Biochemist: Which surface does this minibinder cover? The target is an N-acetyltransferase from Shewanella, possibly just one domain of it.

Target sequence: MQLNFATPQLNMRLLSKDDFALFALLYGDEKTMRKICAPFDAEQLTKTFELALTRTHDQHYRYWMWVIEHQGKAIGLQSLGIRKATDNDADIGIMLLQQAHGKPFAMDATIGLVSFGFKHLNFRRIYAEFDHKNLATKRITKRLNFTYESTQDTDNNKQTAQNSLTCYLEAEKWHF

Starting binder: MRKEIKKKVFKEAKKRFEESNDDPETIKVKISLLEKYMESGSSNIFMLLYGLMTDEEREIYDKA

This is the structural model for those sequences.
């Protein structure tokens, strides 16, 4: 099955063994990881990359990591992965190198990946979960009309125990 | 309400990773990813964690 795809300005190719430096520049970078978690140390980078590379190329796991390219240059990574074996729902994620920020690339890449996930991978829903302080991701998901789930169990929860937002798109409503 | 489910899944998943046939470095990475996901909640981290799980490990999470 062909898993590489493109948008008008971007090309997406599956992660390859030559992409460790890109992975490290994103998952090892304190600024990039600021709204995600503590950056990965050298041991975590090496082992996680090796496993992610293997699983991306094994269709059984239904986990894919793509390199995002603009004009032949890598600008980031994006992923889809199944949320639960019993559902046909996925999570989506994107990470761009700092120099690619402030341009339409995050929006373009997200639209392209959601479209690929719905049309070629036949997912029913695509979810995004992210830190409530991640305003860039919040803006993109609001602009694309993601449906937000309630995270409150009670009326005045401070969000300290529930500091992430969860939202989703449905294939039936996606018209791009 | 979701917190109690996450705590149960965390404890069971960690135990399963520690008891697995994976090499020690793989077990360490899985536990680290589990910890990072439980504290921050990010699709980027969840996909790495769940993507690296075996079918049996995924069953623990899926049944939560």
């Amino acid at each position: 099955m062909q898993l590489n795809f493109a948008t008008p300005q971007l090309n997406m190719r599956l992660l390859s063994k030559d992409d460790f430096a890109l992975f490290a520049l994103l998952y090892g970078d304190e600024k990039t990881m600021r709204k995600i978690c503590a950056p990965f140390d050298a041991e975590q980078l090496t082992k996680t990359f090796e496993l992610a590379l293997t699983r991306t190329h094994d269709q059984h796991y239904r986990y894919w990591m793509w390199v995002i390219e603009h004009q032949g240059k890598a600008i980031g990574l994006q992923s889809l992965g199944i949320r639960k074996a019993t559902d046909n729902d996925a999570d989506i994620g994107i990470m761009l190198l700092q120099q690619a920020h402030g341009k339409p690339f995050a929006m373009d890449a997200t639209i392209g990946l959601v479209s690929f996930g719905f049309k070629h991978l036949n997912f029913r829903r695509i979810y995004a979960e992210f830190d409530h302080k991640n305003l860039a991701t919040k803006r993109i998901t609001k602009r694309l009309n993601f449906t937000y789930e309630s995270t409150q169990d009670t009326d005045n929860n401070k969000q300290t125990a529930q500091n992430s937002l969860t939202c989703y798109l449905e294939a039936e409503k996606w018209h791009f | 309400m979701r917190k109690e489910i996450k705590k149960k899944v965390f404890k069971e998943a960690k135990k399963r990773f520690e008891e697995s046939n994976d090499d020690p470095e793989t077990i360490k990475v899985k536990i680290s990813l589990l910890e990072k996901y439980m504290e921050s909640g990010s699709s980027n981290i969840f996909m790495l964690l769940y993507g690296l799980m075996t079918d049996e490990e995924r069953e623990i999470y899926d049944k939560a």

Structural biologist: It covers a target helix running from about E43 to R55, strands carrying S79, D91 and E129, and loops around I36 and R83. The binder's second and third helices make most of the contacts. All structures and outcomes here are computed, so any label of stronger or weaker binding is a prediction without experimental support.

Biochemist: The starting design is our incumbent. What happens with L48F, G51P and L52F?

Structural biologist: Predicted binding is essentially unchanged, so the incumbent stays. In helix 3, F48 keeps target Y27 and T48, trading F40 for F23 and A52. P51 and F52 give up backbone hydrogen bonds to target R55, though F48 makes one, and F52 still rests on target L51. The gains and losses may cancel.

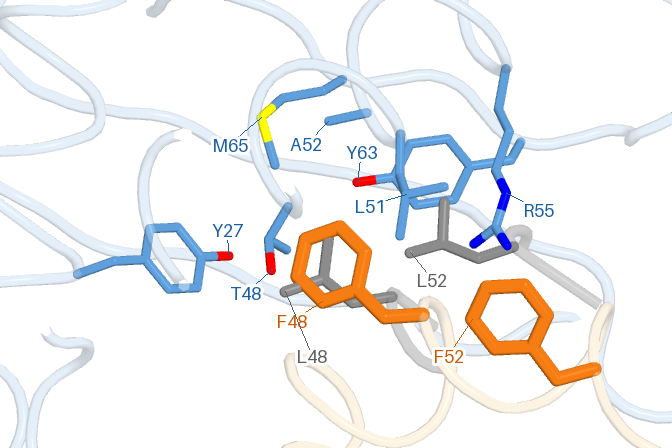
L48F and L52F near target Y27, T48, L51 and R55, with old side chains gray, new ones orange and target residues blue. Only one of the repeated predictions is pictured each time, with dashes for its possible hydrogen bonds; only those that persist from model to model count as bonds in the text.

Biochemist: What about L33Q, E39D and Y50L?

Structural biologist: The modelled interaction gets much weaker. Binder Y50 lies along target I82, R83 and K84 and hydrogen-bonds to the A85 backbone. The pose shifts, and leucine meets target R55 instead. Polar Q33 leaves target F40 for A38, while D39 only grazes T160. Losing either nonpolar contact could matter.

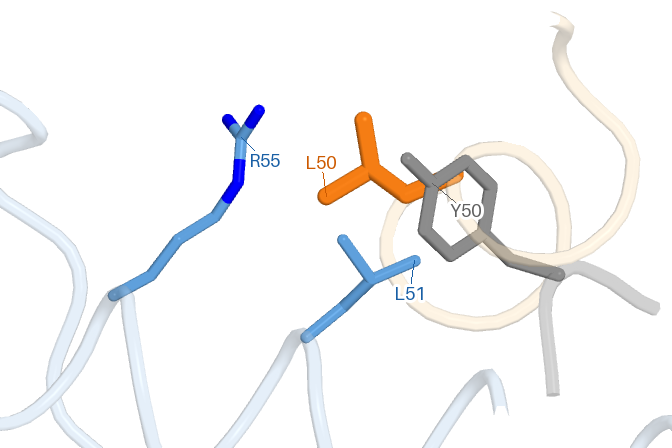
Y50L with target L51 and R55, the old binder overlaid on the new pose.

Biochemist: And E25K, D55N and D62E?

Structural biologist: Predicted binding is reduced. K25 removes a like-charge pairing with target E43, which ought to help. But in helix 4, N55 loses the hydrogen bond to target H60, and the longer E62 keeps K84 while losing the A85 backbone bond. Those losses plausibly outweigh the relief.

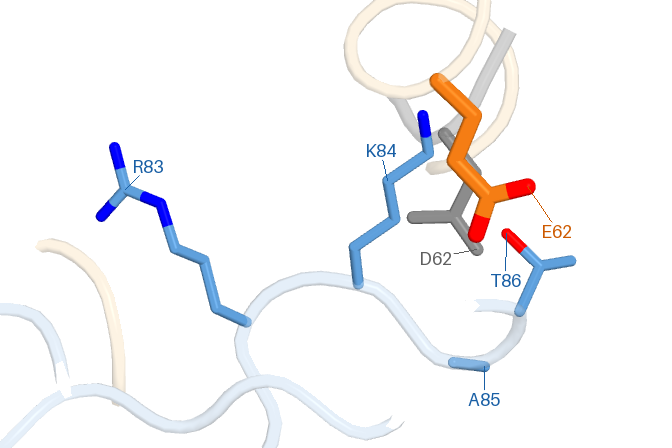
D62E beside target R83, K84, A85 and T86.

Biochemist: How do K3I, K6N and D62Y fare?

Structural biologist: The calculation disfavors them. The helix 1 swaps drop contact with target A161 and a faint touch on E129. Bulky Y62 leaves target K84 and A85 to meet R83 and hydrogen-bond to D91. The pose moves, and helix 2 loses its salt bridges to target K47 and E43.

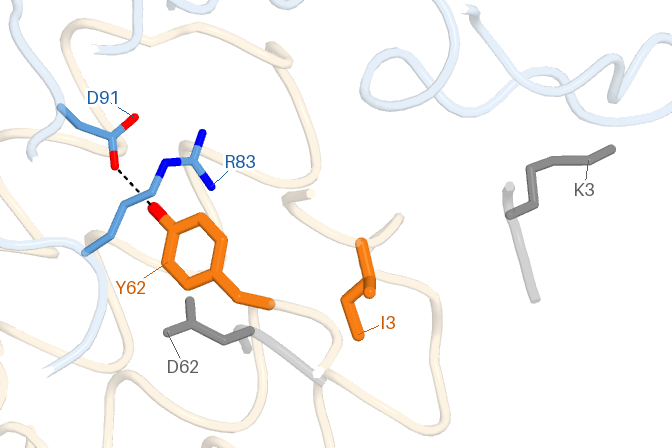
D62Y and K3I with target R83 and D91, the old binder overlaid on the new pose.

Biochemist: Suppose we make V29E and Y50T.

Structural biologist: That is expected to be a far weaker binder. In helix 2, V29 leans against target K47, but glutamate finds no lasting partner despite its opposite charge. T50, probably too short to span the target's I82 to A85 stretch, merely brushes L51 in a shifted pose.

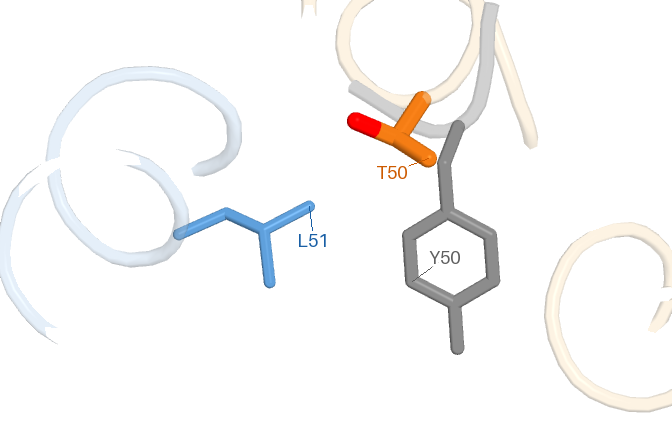
Y50T with target L51, the old binder overlaid on the new pose.

Biochemist: What comes of Y37K with R58F?

Structural biologist: Predicted binding falls sharply. K37 replaces the tyrosine's hydrogen bond and ring contact with target E129 by a salt bridge. F58 cannot donate arginine's hydrogen bond to the target Y61 backbone and lands against K84 as the pose changes. A new salt bridge does not guarantee a better interface.

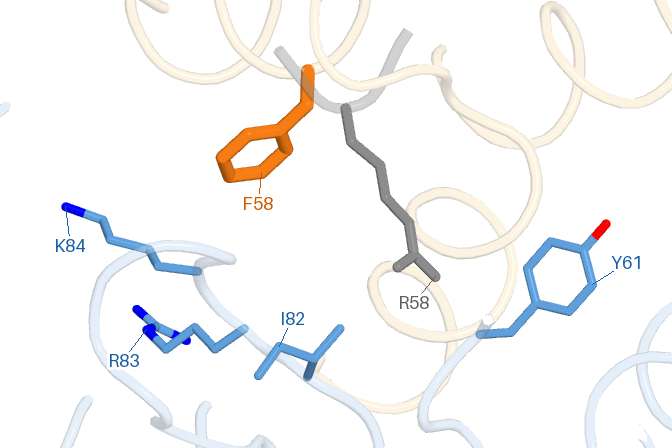
R58F with target Y61, I82, R83 and K84.

Biochemist: And the candidate with Y37I, S43D and L52Q?

Structural biologist: It is strongly disfavored, with no reliable placement on the target. Binder S43 hydrogen-bonds to target D91 and the E129 backbone, so aspartate there may be repelled by both acids. I37 also cannot hydrogen-bond to E129, and Q52 makes the partner of target L51 polar.

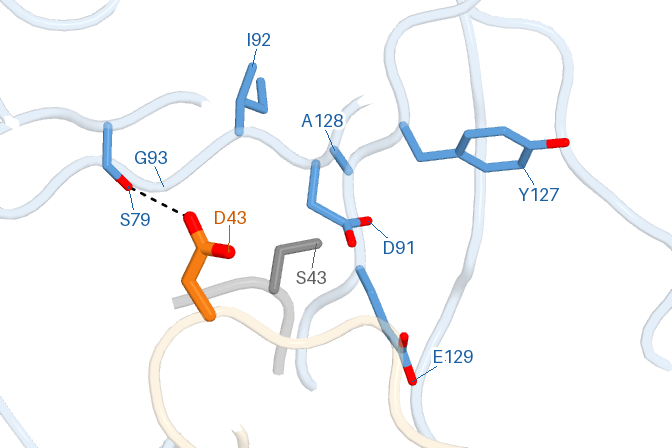
S43D among target S79, D91, G93 and E129.

Biochemist: What do L52M, M53R and D55N do?

Structural biologist: They greatly reduce predicted binding, and the pose is uncertain. In the incumbent, the backbones of L52 and M53 hydrogen-bond to target R55, and D55 bonds to target H60. Another arginine near R55 might be unwelcome, but these swaps cannot be separated.

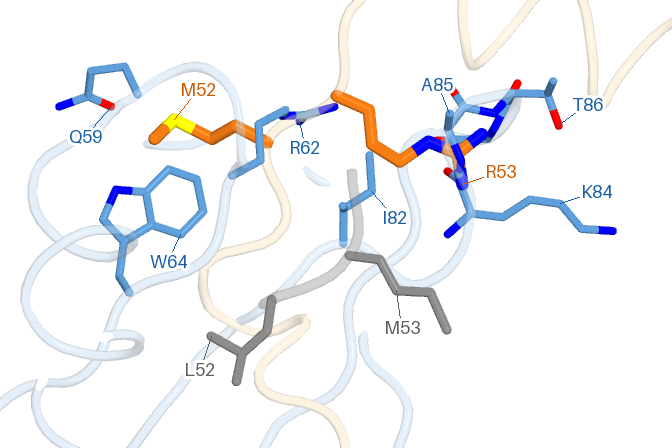
L52M and M53R overlaid on the earlier pose, with target R62, W64, I82 and K84.

Biochemist: How about R2M and M53Q?

Structural biologist: The calculation heavily disfavors this pair and cannot settle on a pose. Binder R2 has no persistent target contact, and M53 bonds to target R55 through its backbone, which glutamine shares. The contacts don't explain this result.

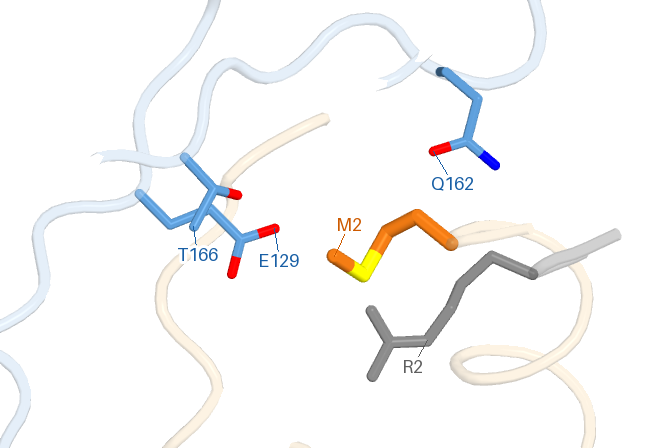
R2M overlaid on the earlier pose, with target E129, Q162 and T166.

Biochemist: Now take Y37I with Y50E.

Structural biologist: A much weaker binder is expected, with no dependable pose. The tyrosines, one at target E129 and the other along I82 to A85, each offer a broad ring and a hydrogen bond. Neither replacement supplies that combination, even though glutamate's charge looks suited to target R83 and K84.

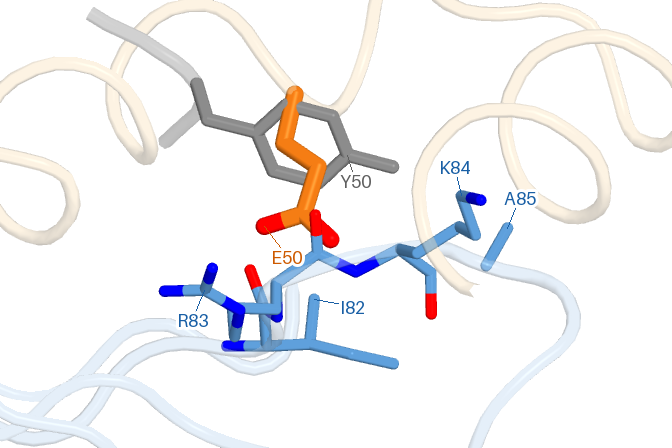
Y50E overlaid on the earlier pose, with target I82, R83, K84 and A85.

Biochemist: Where do K3F, K28S and L52V leave us?

Structural biologist: With predicted binding about level, and the same incumbent. F3 keeps target A161 and adds Q162 and a backbone bond to D153. S28 forfeits the salt bridge to target E43, while V52 keeps target L51 but loses the R55 bond. The helix 1 gains may offset those losses.

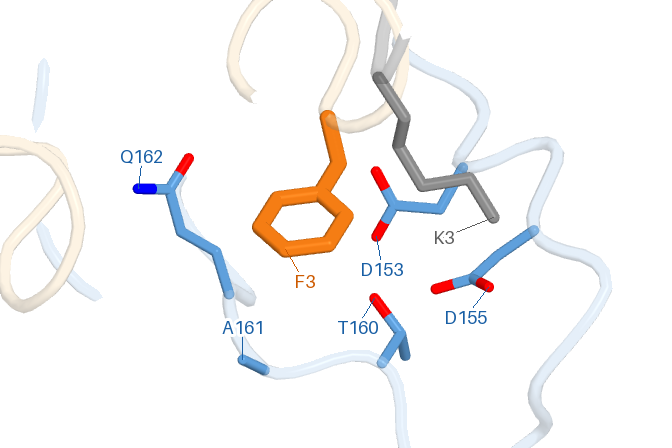
K3F near target D153, A161 and Q162.

Biochemist: What about S42N, N44L and M47Q?

Structural biologist: The modelled interaction gets stronger, and this candidate becomes the incumbent. Just before helix 3, N42 settles against target I36. L44 keeps target G93 and M95 and also reaches I36, nonpolar surroundings that should suit leucine. Q47 retains target Y63, S79 and D91, giving up L80, G81 and I92 but hydrogen-bonding to S79 and the D91 backbone. No single swap can take the credit.

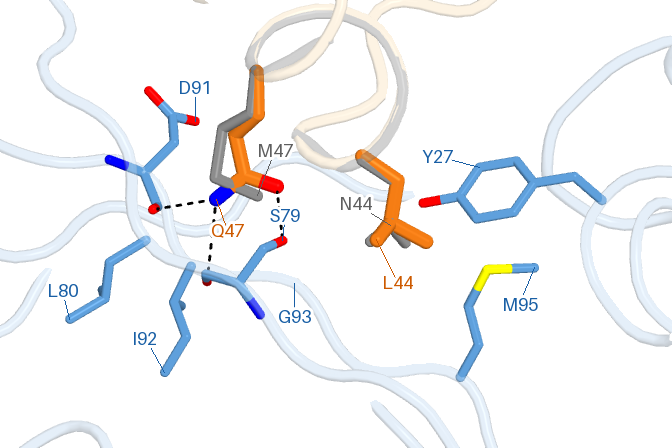
M47Q and N44L with target S79, D91, G93 and M95.

Biochemist: From that incumbent, what do E25Q, L44K and R58Y give?

Structural biologist: A large drop in predicted binding. K44 keeps leucine's neighbors and bonds to the target I94 backbone, but placing a charge among nonpolar groups is probably costly. Y58 abandons target Y61 for R83, and binder Y50 loses R83 and K84. Q25 moves from target K47 to E43.

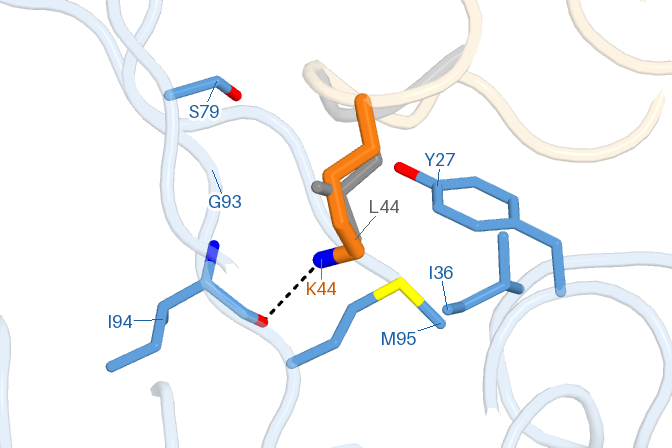
L44K among target I36, G93, I94 and M95.

Biochemist: And K36G with Y50H?

Structural biologist: The modelled interaction weakens. Binder K36 lies across target C37 and F40 and hydrogen-bonds to the A38 backbone. Glycine has no side chain to do that and may loosen helix 2. H50 is aromatic but shorter than tyrosine, and only skims target I82 and R83.

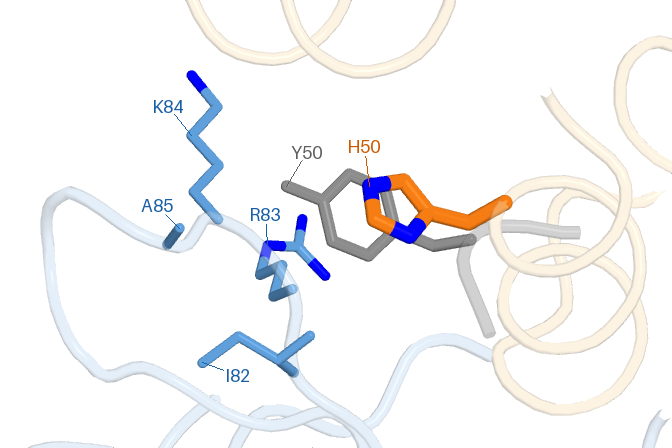
Y50H beside target I82, R83, K84 and A85.

Biochemist: What is the result of F46R and Q47L?

Structural biologist: Predicted binding is improved, making this the new incumbent. Like phenylalanine, R46 rests against target R83, but it adds a hydrogen bond to that backbone and a salt bridge to D91, which may offset the neighboring like charge. L47 trades glutamine's hydrogen bonds for renewed contact with target L80, G81 and I92. Binder S43 lets go of D91. Since the swaps come together, leucine is not shown to beat glutamine on its own.

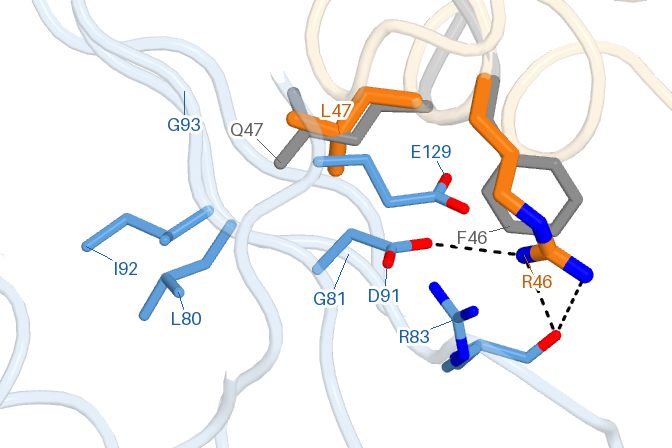
Q47L and F46R with target L80, G81, R83, D91 and I92.

Biochemist: Against that design, how do M53E and T54Y compare?

Structural biologist: They are strongly disfavored. Both original residues sit in the loop after helix 3, lightly touching target R55 and Y61. E53 finds no partner, Y54 meets target R83, and the pose shifts, costing R46 its backbone bond there. This loop may help position the helices.

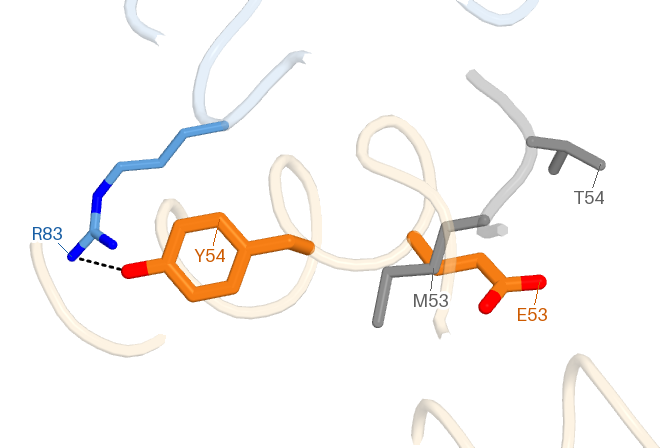
T54Y and M53E with target R83, the old binder overlaid on the new pose.

Biochemist: What happens with T26E, S32H and I45D?

Structural biologist: The modelled interaction becomes far weaker. Binder I45 nestles against target I36, C37 and F40, and aspartate loses that nonpolar patch entirely, a likely cost. H32 exchanges the hydrogen bond to target Q44 for one to the A38 backbone and meets P39 and F40. E26 keeps target L51 and adds K47.

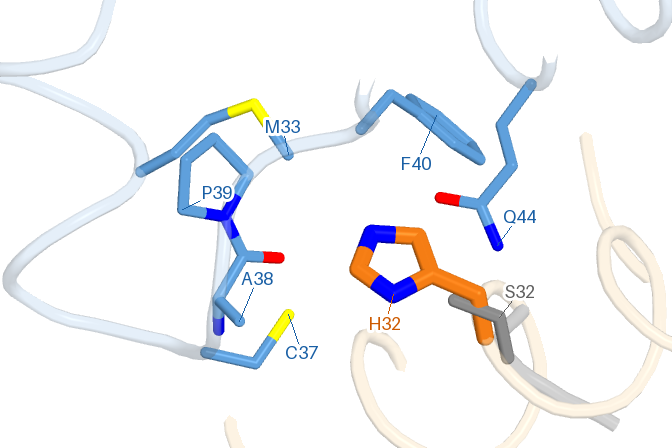
S32H near target A38, P39, F40 and Q44.

Biochemist: And M1F with I45S?

Structural biologist: That candidate is expected to be a weaker binder. Position 1 has no lasting target contact either way, while small, polar S45 loses target I36, C37 and F40. Binder Y37 also releases target E129. Losing the isoleucine is the likelier cause.

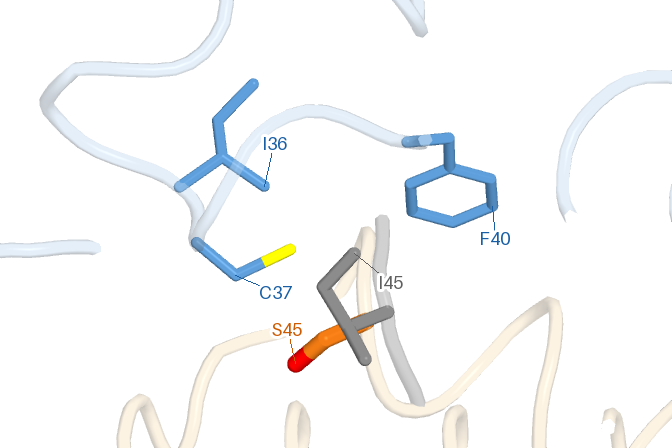
I45S beside target I36, C37 and F40.

Biochemist: Which design comes out best overall?

Structural biologist: The one carrying S42N, N44L, F46R and, by way of glutamine, M47L. Its interface is confidently modelled, and its predicted binding is far better than the starting design's.

Final binder: MRKEIKKKVFKEAKKRFEESNDDPETIKVKISLLEKYMESGNSLIRLLLYGLMTDEEREIYDKA

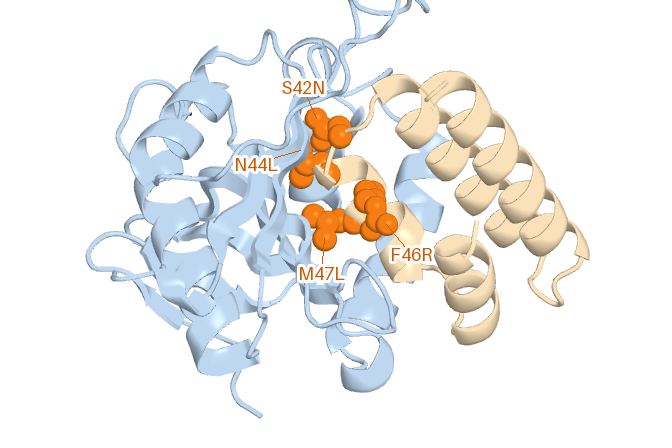
The final complex, target pale blue and binder pale orange, with side chains that differ from the start as orange spheres.

Biochemist: So what does this target want from a binder?

Structural biologist: The predictions favor a largely nonpolar helix 3: L44 against target I36 and M95, I45 against I36 and F40, L47 on the strands, and L48 against Y27 and F40. Glutamine also fits at 47, and 52 accepts phenylalanine or valine in the combinations tried. Around these they favor side chains offering both surface and hydrogen bonds: R46 at target R83 and D91, Y50 along I82 to A85, Y37 at E129, K36 at A38 and F40, and R58 at Y61. Short acids at 55 and 62 bond to target H60 and A85.

The calculations argue against charge at 44, a small polar or acidic residue at 45, an acid at 43, shrinking either tyrosine, and replacing M53. Each of those swaps comes with others, so these cautions are inferences.